# Fitting a nanobody to the end of a helix in a Legionella protein

A threonine sits at the very end of one helix in a TIGR02444 family protein from Legionella, just where the chain unwinds into a loop. Backbone groups at such a junction often lack partners within the protein, leaving them free to hydrogen bond with a visitor. Here the visitor was a nanobody, altered by a script that tried swaps on the running best. All structures were computed, so every effect on binding is a prediction rather than a measurement.

Target sequence: MINELTNPFWDYSLTLYAHEEVRQLCLDLQDSYNANVNIVLWCCWYAAEKGLVSQELLQQILMHNTPWHQHVTCQLRHARQWLKKNQSNELVEPYGQQILQLEITSEAFQQKQLYELSLAQKKTNHNHNKVEAARVNLECYFATLATKVSKHHWHLTTTILLSKME

Starting nanobody: QVQLVESGGALVQPGGSLRLSCAASGFTISSATVRWYRQAPGKEREWVAGMNNINAIISYEDSVKGRFTISRDDARNTVYLQMNSLKPEDTAVYYCNVYYRGEYWGQGTQVTVSS

Co-folded model of the target and the binder:
């Protein structure tokens, strides 16, 4: 199943997620701001591959991605987290691992959708600094969140995530 | 053309209630992220509450949780901030902020909580 979903954006995401500090930043953004980590990573990948995200594309991404993220990925995550905290034993632990695999697959579906929508877009990153483009893309995405991303988390985003794009 | 008009600010006694309105024109509020900010005298503007209408996430600053409620009326294209159990430290100019293909601000409405 997961191998059928892999794509260049998925591979990019795995490379970034290999860094523990990137994983921790993404968890902080998820927990503090309800950020979708897949869209955070996509802002960086899109900056490198295509350039700046248009407002129209960002709106399309949010409208198409949100139902799957909310009703599939987040629900699997909540179930897995509840089991880990409340029902840890020999019979349940393998079940929690199966749920984790479904959760990871559901994220791969999101990334495949983001990747495919990106294929239709024309490159605009000719002569653009990809780190600066990623910063602009993230500013646009963070502006759609209900909670304002703090100066502290912006600093961490710059020093931890954007620094990996060099 | 996007316009935001806040209303409902008033002088009120501690413990009182007010409802602020932000009437929007030039776009549909149900497709936007709407936030309320406030600015007390001599302080920087601070975020108070937000509503992302695409994913239905609503969020509040800790000091107003349980006292303030953000809501919307799609037929009137209006967002509300219901403020209950008001305290003197809630005194500020309150601003409506909208993100929809760019960021927009209203002119603000004064809330004063005093005896």
């Amino acid at each position: 199943m997961i191998n059928e979903l892999t794509n260049p954006f998925w591979d990019y995401s795995l490379t970034l997620y290999a860094h523990e500090e990137v994983r921790q930043l993404c968890l902080d953004l998820q927990d503090s701001y309800n950020a979708n980590v897949n869209i955070v990573l996509w802002c960086c990948w899109y900056a490198a591959e295509k350039g700046l995200v248009s407002q129209e594309l960002l709106q399309q991404i949010l409208m198409h991605n949100t139902p799957w993220h909310q009703h599939v990925t987040c629900q699997l995550r909540h179930a897995r987290q509840w089991l880990k905290k409340n029902q840890s034993n020999e019979l349940v632990e393998p079940y929690g691992q199966q749920i984790l695999q479904l959760e990871i697959t559901s994220e791969a579906f999101q990334q495949k959708q983001l990747y495919e929508l990106s294929l239709a877009q024309k490159k605009t990153n000719h002569n653009h600094n990809k780190v600066e483009a990623a910063r602009v893309n993230l500013e646009c995405y963070f502006a759609t969140l209900a909670t304002k991303v703090s100066k502290h988390h912006w600093h961490l985003t710059t020093t931890i995530l954007l620094s990996k794009m060099e | 053309q996007v316009q935001l008009v806040e209303s409902g600010g008033a002088l009120v006694q501690p413990g009182g209630s007010l409802r602020l309105s932000c009437a929007a024109s030039g776009f549909t509020i149900s497709s936007a992220t709407v936030r309320w900010y406030r600015q007390a005298p001599g302080k920087e503007r601070e975020w108070v509450a937000g509503m992302n209408n695409i994913n239905a996430i609503i969020s509040y600053e800790d000091s107003v949780k349980g006292r303030f409620t953000i809501s919307r009326d799609d037929a009137r294209n209006t967002v509300y901030l219901q403020m209950n159990s008001l305290k003197p430290e809630d005194t500020a100019v309150y601003y409506c902020n909208v993100y929809y293909r760019g960021e927009y601000w209203g002119q603000g409405t004064q809330v004063t909580v005093s005896s």

Residues are numbered sequentially along each chain, without an antibody numbering scheme, and all swaps are in the nanobody.

## The helix end around target Thr144

R35L+N55H was predicted to weaken binding sharply. In the starting design, Arg35 of CDR1 hydrogen bonded to the backbone of target Ala143 and Leu145, while the backbone of Asn55 in CDR2 bonded to target Gln70. The variant could not be placed reliably on the target. Leucine has no side-chain donors to replace arginine's, which is a plausible cause, although the histidine may have contributed.

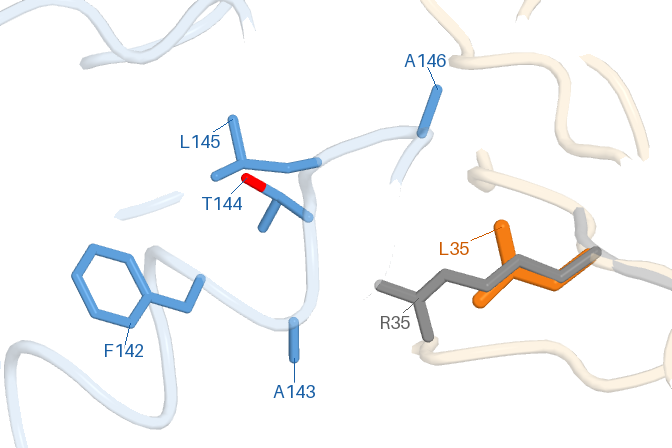
R35L overlaid on the earlier pose near target Ala143 and Leu145, with the old side chain gray, the new one orange and target residues blue. Throughout, dashed lines are the polar contacts of just the one model drawn; only those that persist from model to model count as bonds in the text.

With T33P, predicted affinity fell steeply. Thr33 in CDR1 had rested against target Thr144 and hydrogen bonded to its backbone, and the proline version found no convincing docking position. Proline lacks both a hydroxyl and a backbone NH, and it restricts the chain's shape, so it may have disturbed both the bond and the loop presenting it.

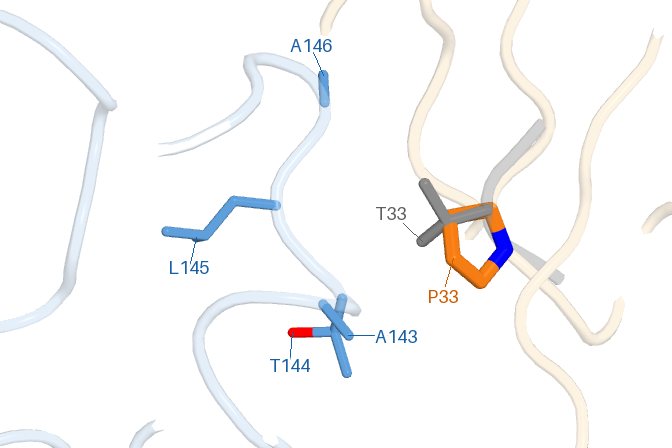
T33P overlaid on the earlier pose beside target Thr144.

N52L+Y99F was predicted to be strongly deleterious. Asn52 in CDR2 had also bonded to the backbone of target Thr144, while Tyr99 in CDR3 lay against target Ala143 and Thr144 and bonded to target Gln55. Both swaps removed a polar group, and the modelled complex became uncertain. Their separate effects could not be read from this pair.

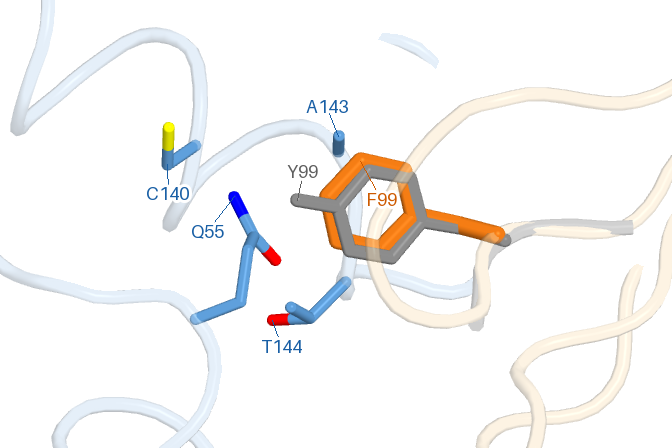
Y99F overlaid on the earlier pose near target Gln55, Ala143 and Thr144.

## CDR3 and the helix bearing target Gln59

R101Y made the modelled interaction stronger. Arg101 in CDR3 had touched only target Gln55, whereas tyrosine spread across target Gln55, Glu56 and Gln59. A flat, rigid ring can cover the carbon stems of polar side chains, and that broader fit probably mattered more than a positive charge near Glu56. This variant became the running best.

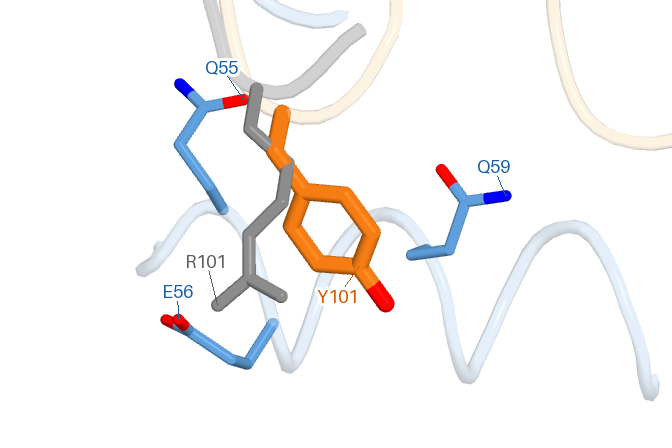
R101Y beside target Gln55, Glu56 and Gln59.

Y100K was predicted to weaken binding. Tyr100 in CDR3 had only grazed target Gln59, and lysine made no consistent contact. The losses extended elsewhere: binder Ser31 lost its backbone bond to target Gln59, Arg35 lost a bond to the backbone of target Phe142, and Tyr101 came away from target Glu56. The ring at 100 may therefore have helped hold the binding loops in position. Tyr100 stayed.

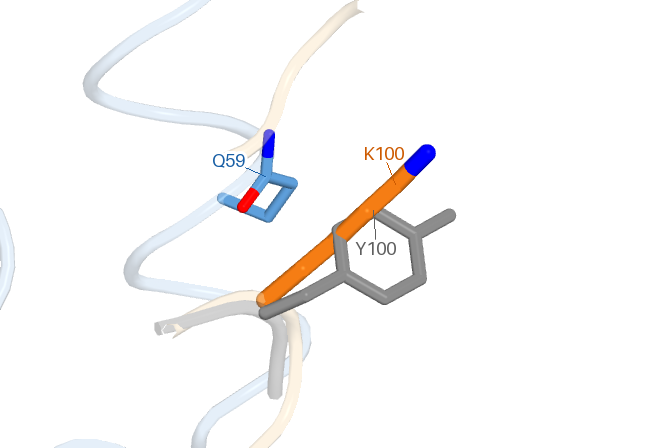
Y100K near target Gln59.

For I54P+Y100R, predicted affinity dropped a long way. Ile54 in CDR2 had nestled against target Leu62, Met63 and Thr66, a largely hydrophobic patch farther along the same helix. No dependable complex emerged after the swaps. Proline would reach less of that patch and could bend CDR2, while arginine again replaced the ring at 100 with a flexible, charged chain. Either could have done damage.

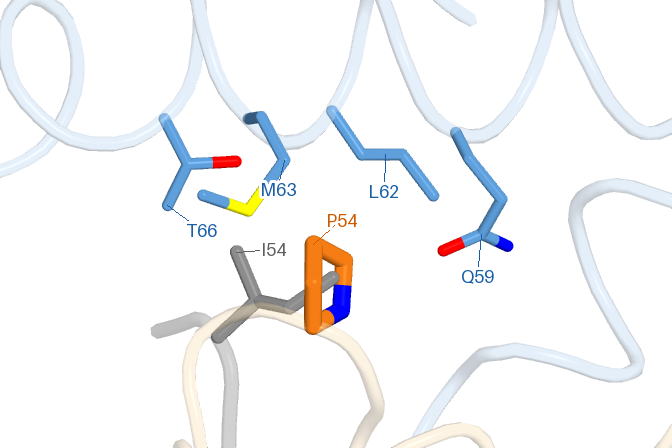
I54P against target Leu62, Met63 and Thr66.

## Target Ala143, Thr144 and the flanking CDR2 contacts

T33S+R35I was predicted to be very harmful. In the running best, Thr33 held target Thr144 and Arg35 bonded to the backbone of target Phe142 and Leu145. The variant's placement was unresolved. Serine kept a hydroxyl but gave up threonine's methyl group, while isoleucine could offer none of arginine's side-chain hydrogen bonds. The second change was chemically more drastic, but the pairing left serine's own effect unknown.

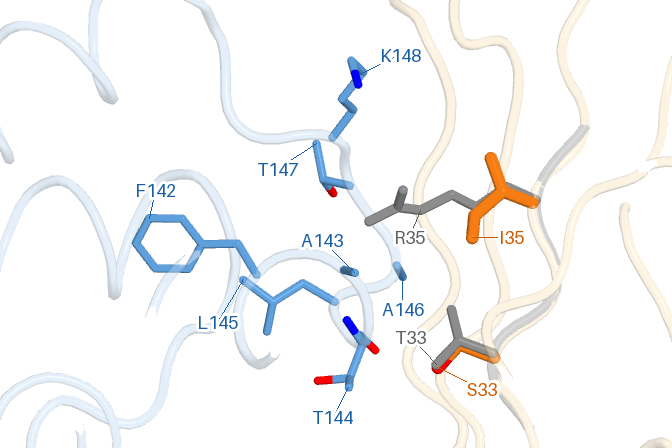
T33S+R35I overlaid on the earlier pose along target Phe142 to Lys148.

N55Q+Y99N was predicted to strengthen binding. The binder's new Gln55 kept the backbone bond to target Gln70 and added a bond to the backbone of target Asn34, plausibly because glutamine reaches one carbon farther than asparagine. Asn99 still lay against target Ala143 and Thr144, though tyrosine's bond to target Gln55 was gone. Binder Arg35 also gained a bond to the backbone of target Thr147.

Both swaps entered the running best, with the credit undivided. Evidently the hydroxyl of Tyr99 was dispensable in this setting, which cast some suspicion back on N52L in the earlier pairing with Y99F.

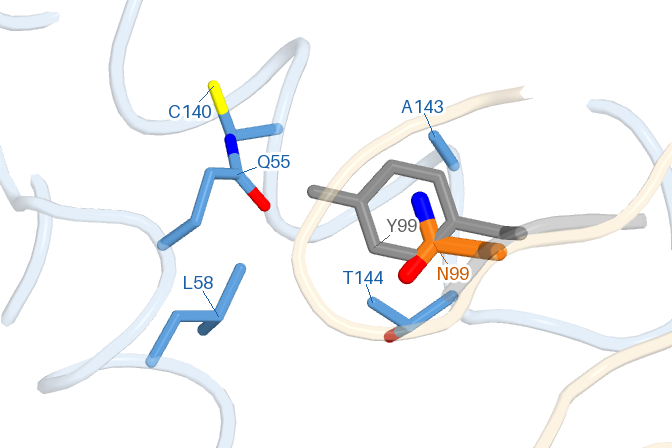
Y99N near target Gln55, Ala143 and Thr144.

I54Q+Y101K made the modelled interaction much weaker. Ile54 had been touching target Met63 and Thr66, and Tyr101 had covered target Gln55, Glu56 and Gln59. With both replaced by flexible polar chains, the nanobody had no well-defined position. The pair probably gave up too much snug surface along this helix, and any attraction between lysine and target Glu56 did not compensate.

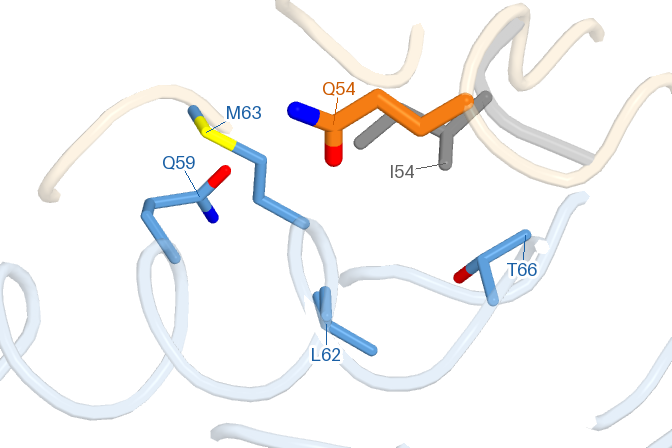
I54Q beside target Leu62, Met63 and Thr66.

N52R+Q55L was predicted to reduce affinity severely. Binder Asn52 had bonded to the backbone of target Thr144 and touched Ala146, while binder Gln55 bridged target Asn34 and Gln70. The variant gave no trustworthy arrangement. Arginine can donate hydrogen bonds but may have been too long for asparagine's place, and leucine had no amide to offer target Asn34.

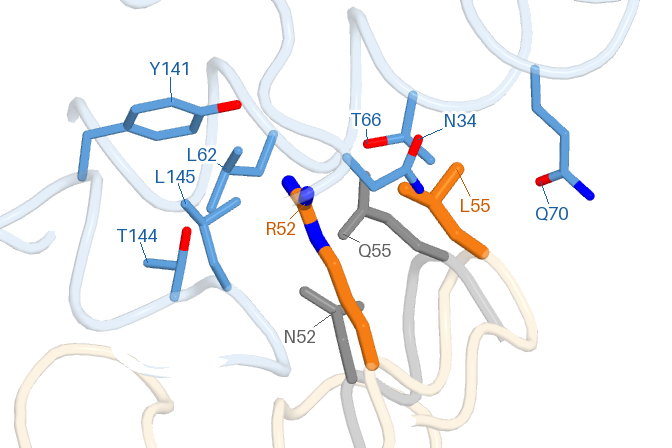
N52R+Q55L among target Asn34, Gln70 and Thr144.

## Target Met63 and the loop through Thr147

With S31T+S59T, predicted affinity rose. Thr31 in CDR1 preserved the backbone bond to target Gln59 and added contact with target Met63. Thr59 in CDR2 preserved the bond to target Thr147. Each swap added a methyl group while keeping a hydroxyl, a way to fill space without giving up polar chemistry. The new contact appeared at 31, but neither swap was tested alone. Both joined the running best.

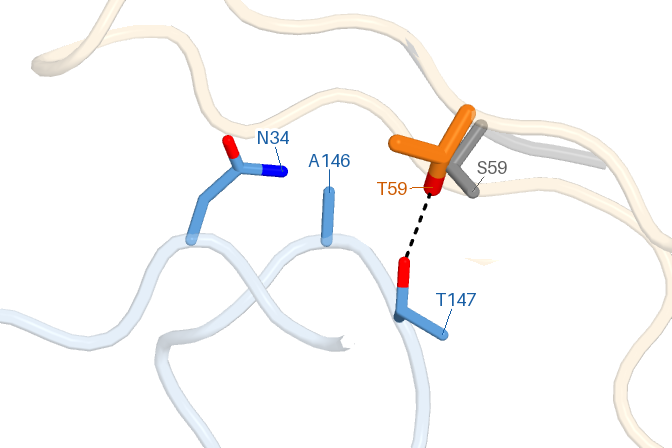
S59T near target Asn34, Ala146 and Thr147.

T33L+R35G was predicted to be highly deleterious. By then Arg35 was bonding to the backbone of target Phe142, Leu145, Ala146 and Thr147 and lying against Ala143 and Lys148. Glycine removed that entire side chain, while leucine put a bulkier, nonpolar group where Thr33 had met target Thr144. The model could not settle on a complex, consistent with losing the polar grip on the helix end.

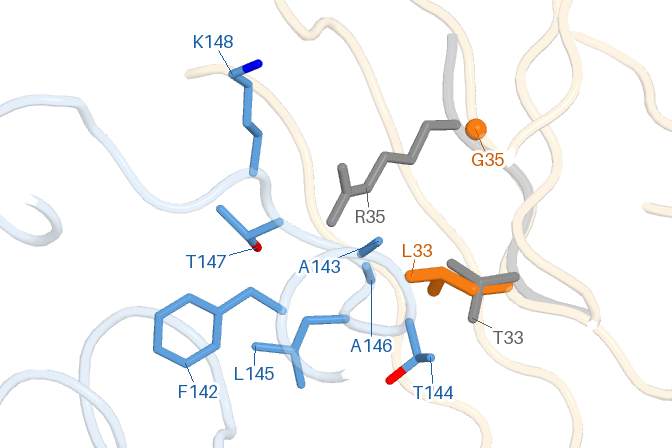
T33L+R35G overlaid on the earlier pose along target Phe142 to Lys148.

## CDR1 and CDR3 between target Thr144 and Gln55

T33D+G102S sent predicted affinity far down. Thr33 had been bonded to the backbone of target Thr144, and the backbone of Gly102 in CDR3 to target Gln55. How the variant would dock remained unclear. Aspartate is normally charged and unable to donate a side-chain hydrogen bond, making it a doubtful partner for backbone carbonyls. Serine may also have hindered a turn that glycine allowed.

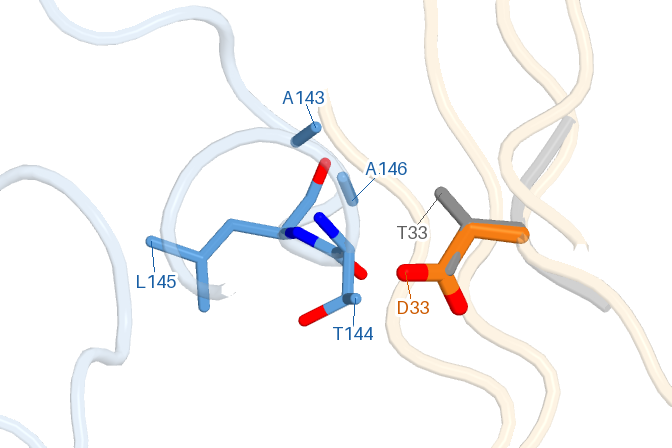
T33D overlaid on the earlier pose near target Ala143 and Thr144.

N99G+G102I was predicted to be harmful. Gly99 only brushed target Ala143 and Thr144, where asparagine had fitted closely, and Ile102 made no lasting contact in place of glycine's bond to target Gln55. Binder Thr31 lost its hold on target Gln59 and Met63, and Arg35 traded a backbone bond to target Phe142 for one to Ala143.

Binder Tyr100 did gain contact with target Gln55, and Tyr101 bonded to the backbone of target Val53. Together the changes suggested a shifted fit whose gains did not cover its losses, and the running best was unchanged.

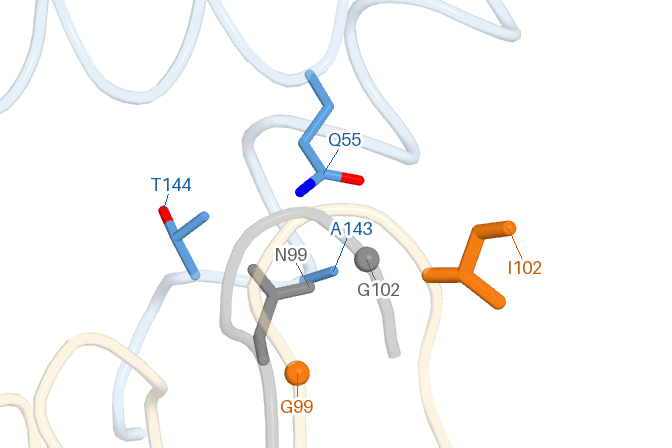
N99G+G102I near target Gln55, Ala143 and Thr144.

For R35I+N99S, the modelled interaction got far weaker. Isoleucine again removed the arginine's means of bonding along the target backbone from Phe142 to Thr147, and serine offered target Ala143 and Thr144 less surface than Asn99 had. No credible binding mode was found. Every replacement of Arg35 had fared this way, which implicated it strongly, although each had come with a second swap.

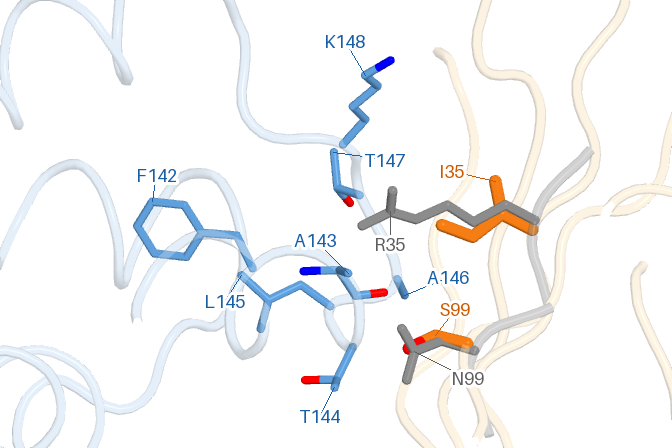
R35I+N99S along target Phe142 to Lys148.

G50V+Y101L was predicted to weaken binding greatly. Gly50 in CDR2 had sat at the fringe of target Ala146, and Tyr101 had stretched over target Gln55, Glu56 and Gln59. The variant's orientation on the target was unreliable. Valine may have crowded the target loop, while leucine lacked tyrosine's broad face, and the two effects could not be separated.

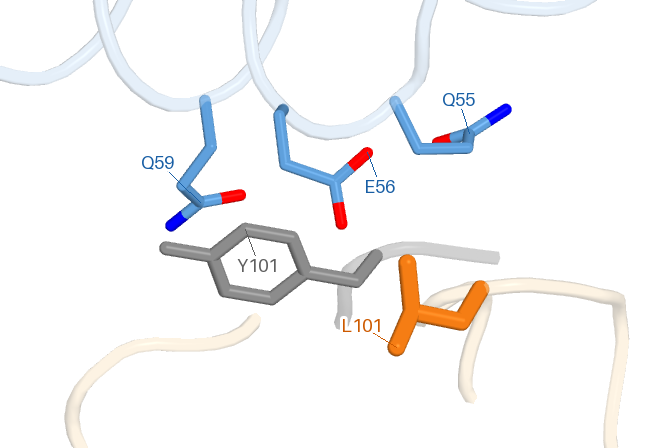
Y101L overlaid on the earlier pose beside target Gln55, Glu56 and Gln59.

## The whole interface

The best design overall carried S31T+N55Q+S59T+Y99N+R101Y. It was predicted to bind far more strongly than the starting nanobody, and its interface was modelled with confidence.

Final nanobody: QVQLVESGGALVQPGGSLRLSCAASGFTISTATVRWYRQAPGKEREWVAGMNNIQAIITYEDSVKGRFTISRDDARNTVYLQMNSLKPEDTAVYYCNVNYYGEYWGQGTQVTVSS

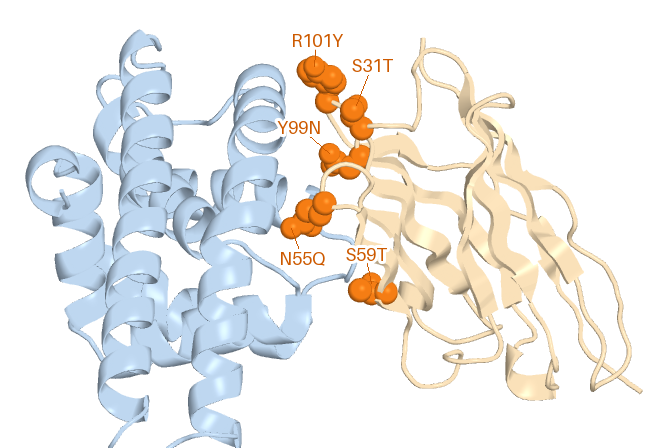
The final complex, with the target pale blue, the binder pale orange and side chains that differ from the start shown as orange spheres.

The predictions favor a polar grip on the target backbone from Phe142 to Thr147, with a long hydrogen bond donor, Arg35, beside compact Thr33 and Asn52. Binder Trp47 and Thr59 continued that grip along the loop. Framework Tyr37 met target Lys148 and Glu44 formed a salt bridge with target Lys151, though none of the framework contacts was tested by a swap.

Along the target helix from Gln55 to Thr66, they favor close-fitting surface: an aromatic ring at binder position 101, hydrophobic Ile54 against Leu62 and Met63, and threonine at 31. Binder Gln55 supplied the reach to target Asn34, while Asn99 sufficed against target Ala143 and Thr144.

The clearest things to avoid are proline at binder position 33 and lysine at 100, each predicted to be harmful alone. Paired swaps also argue, less directly, against nonpolar replacements for Arg35, bulky residues at 33 or 52, giving up Ile54 or Tyr101, and adding side chains at Gly50 or Gly102.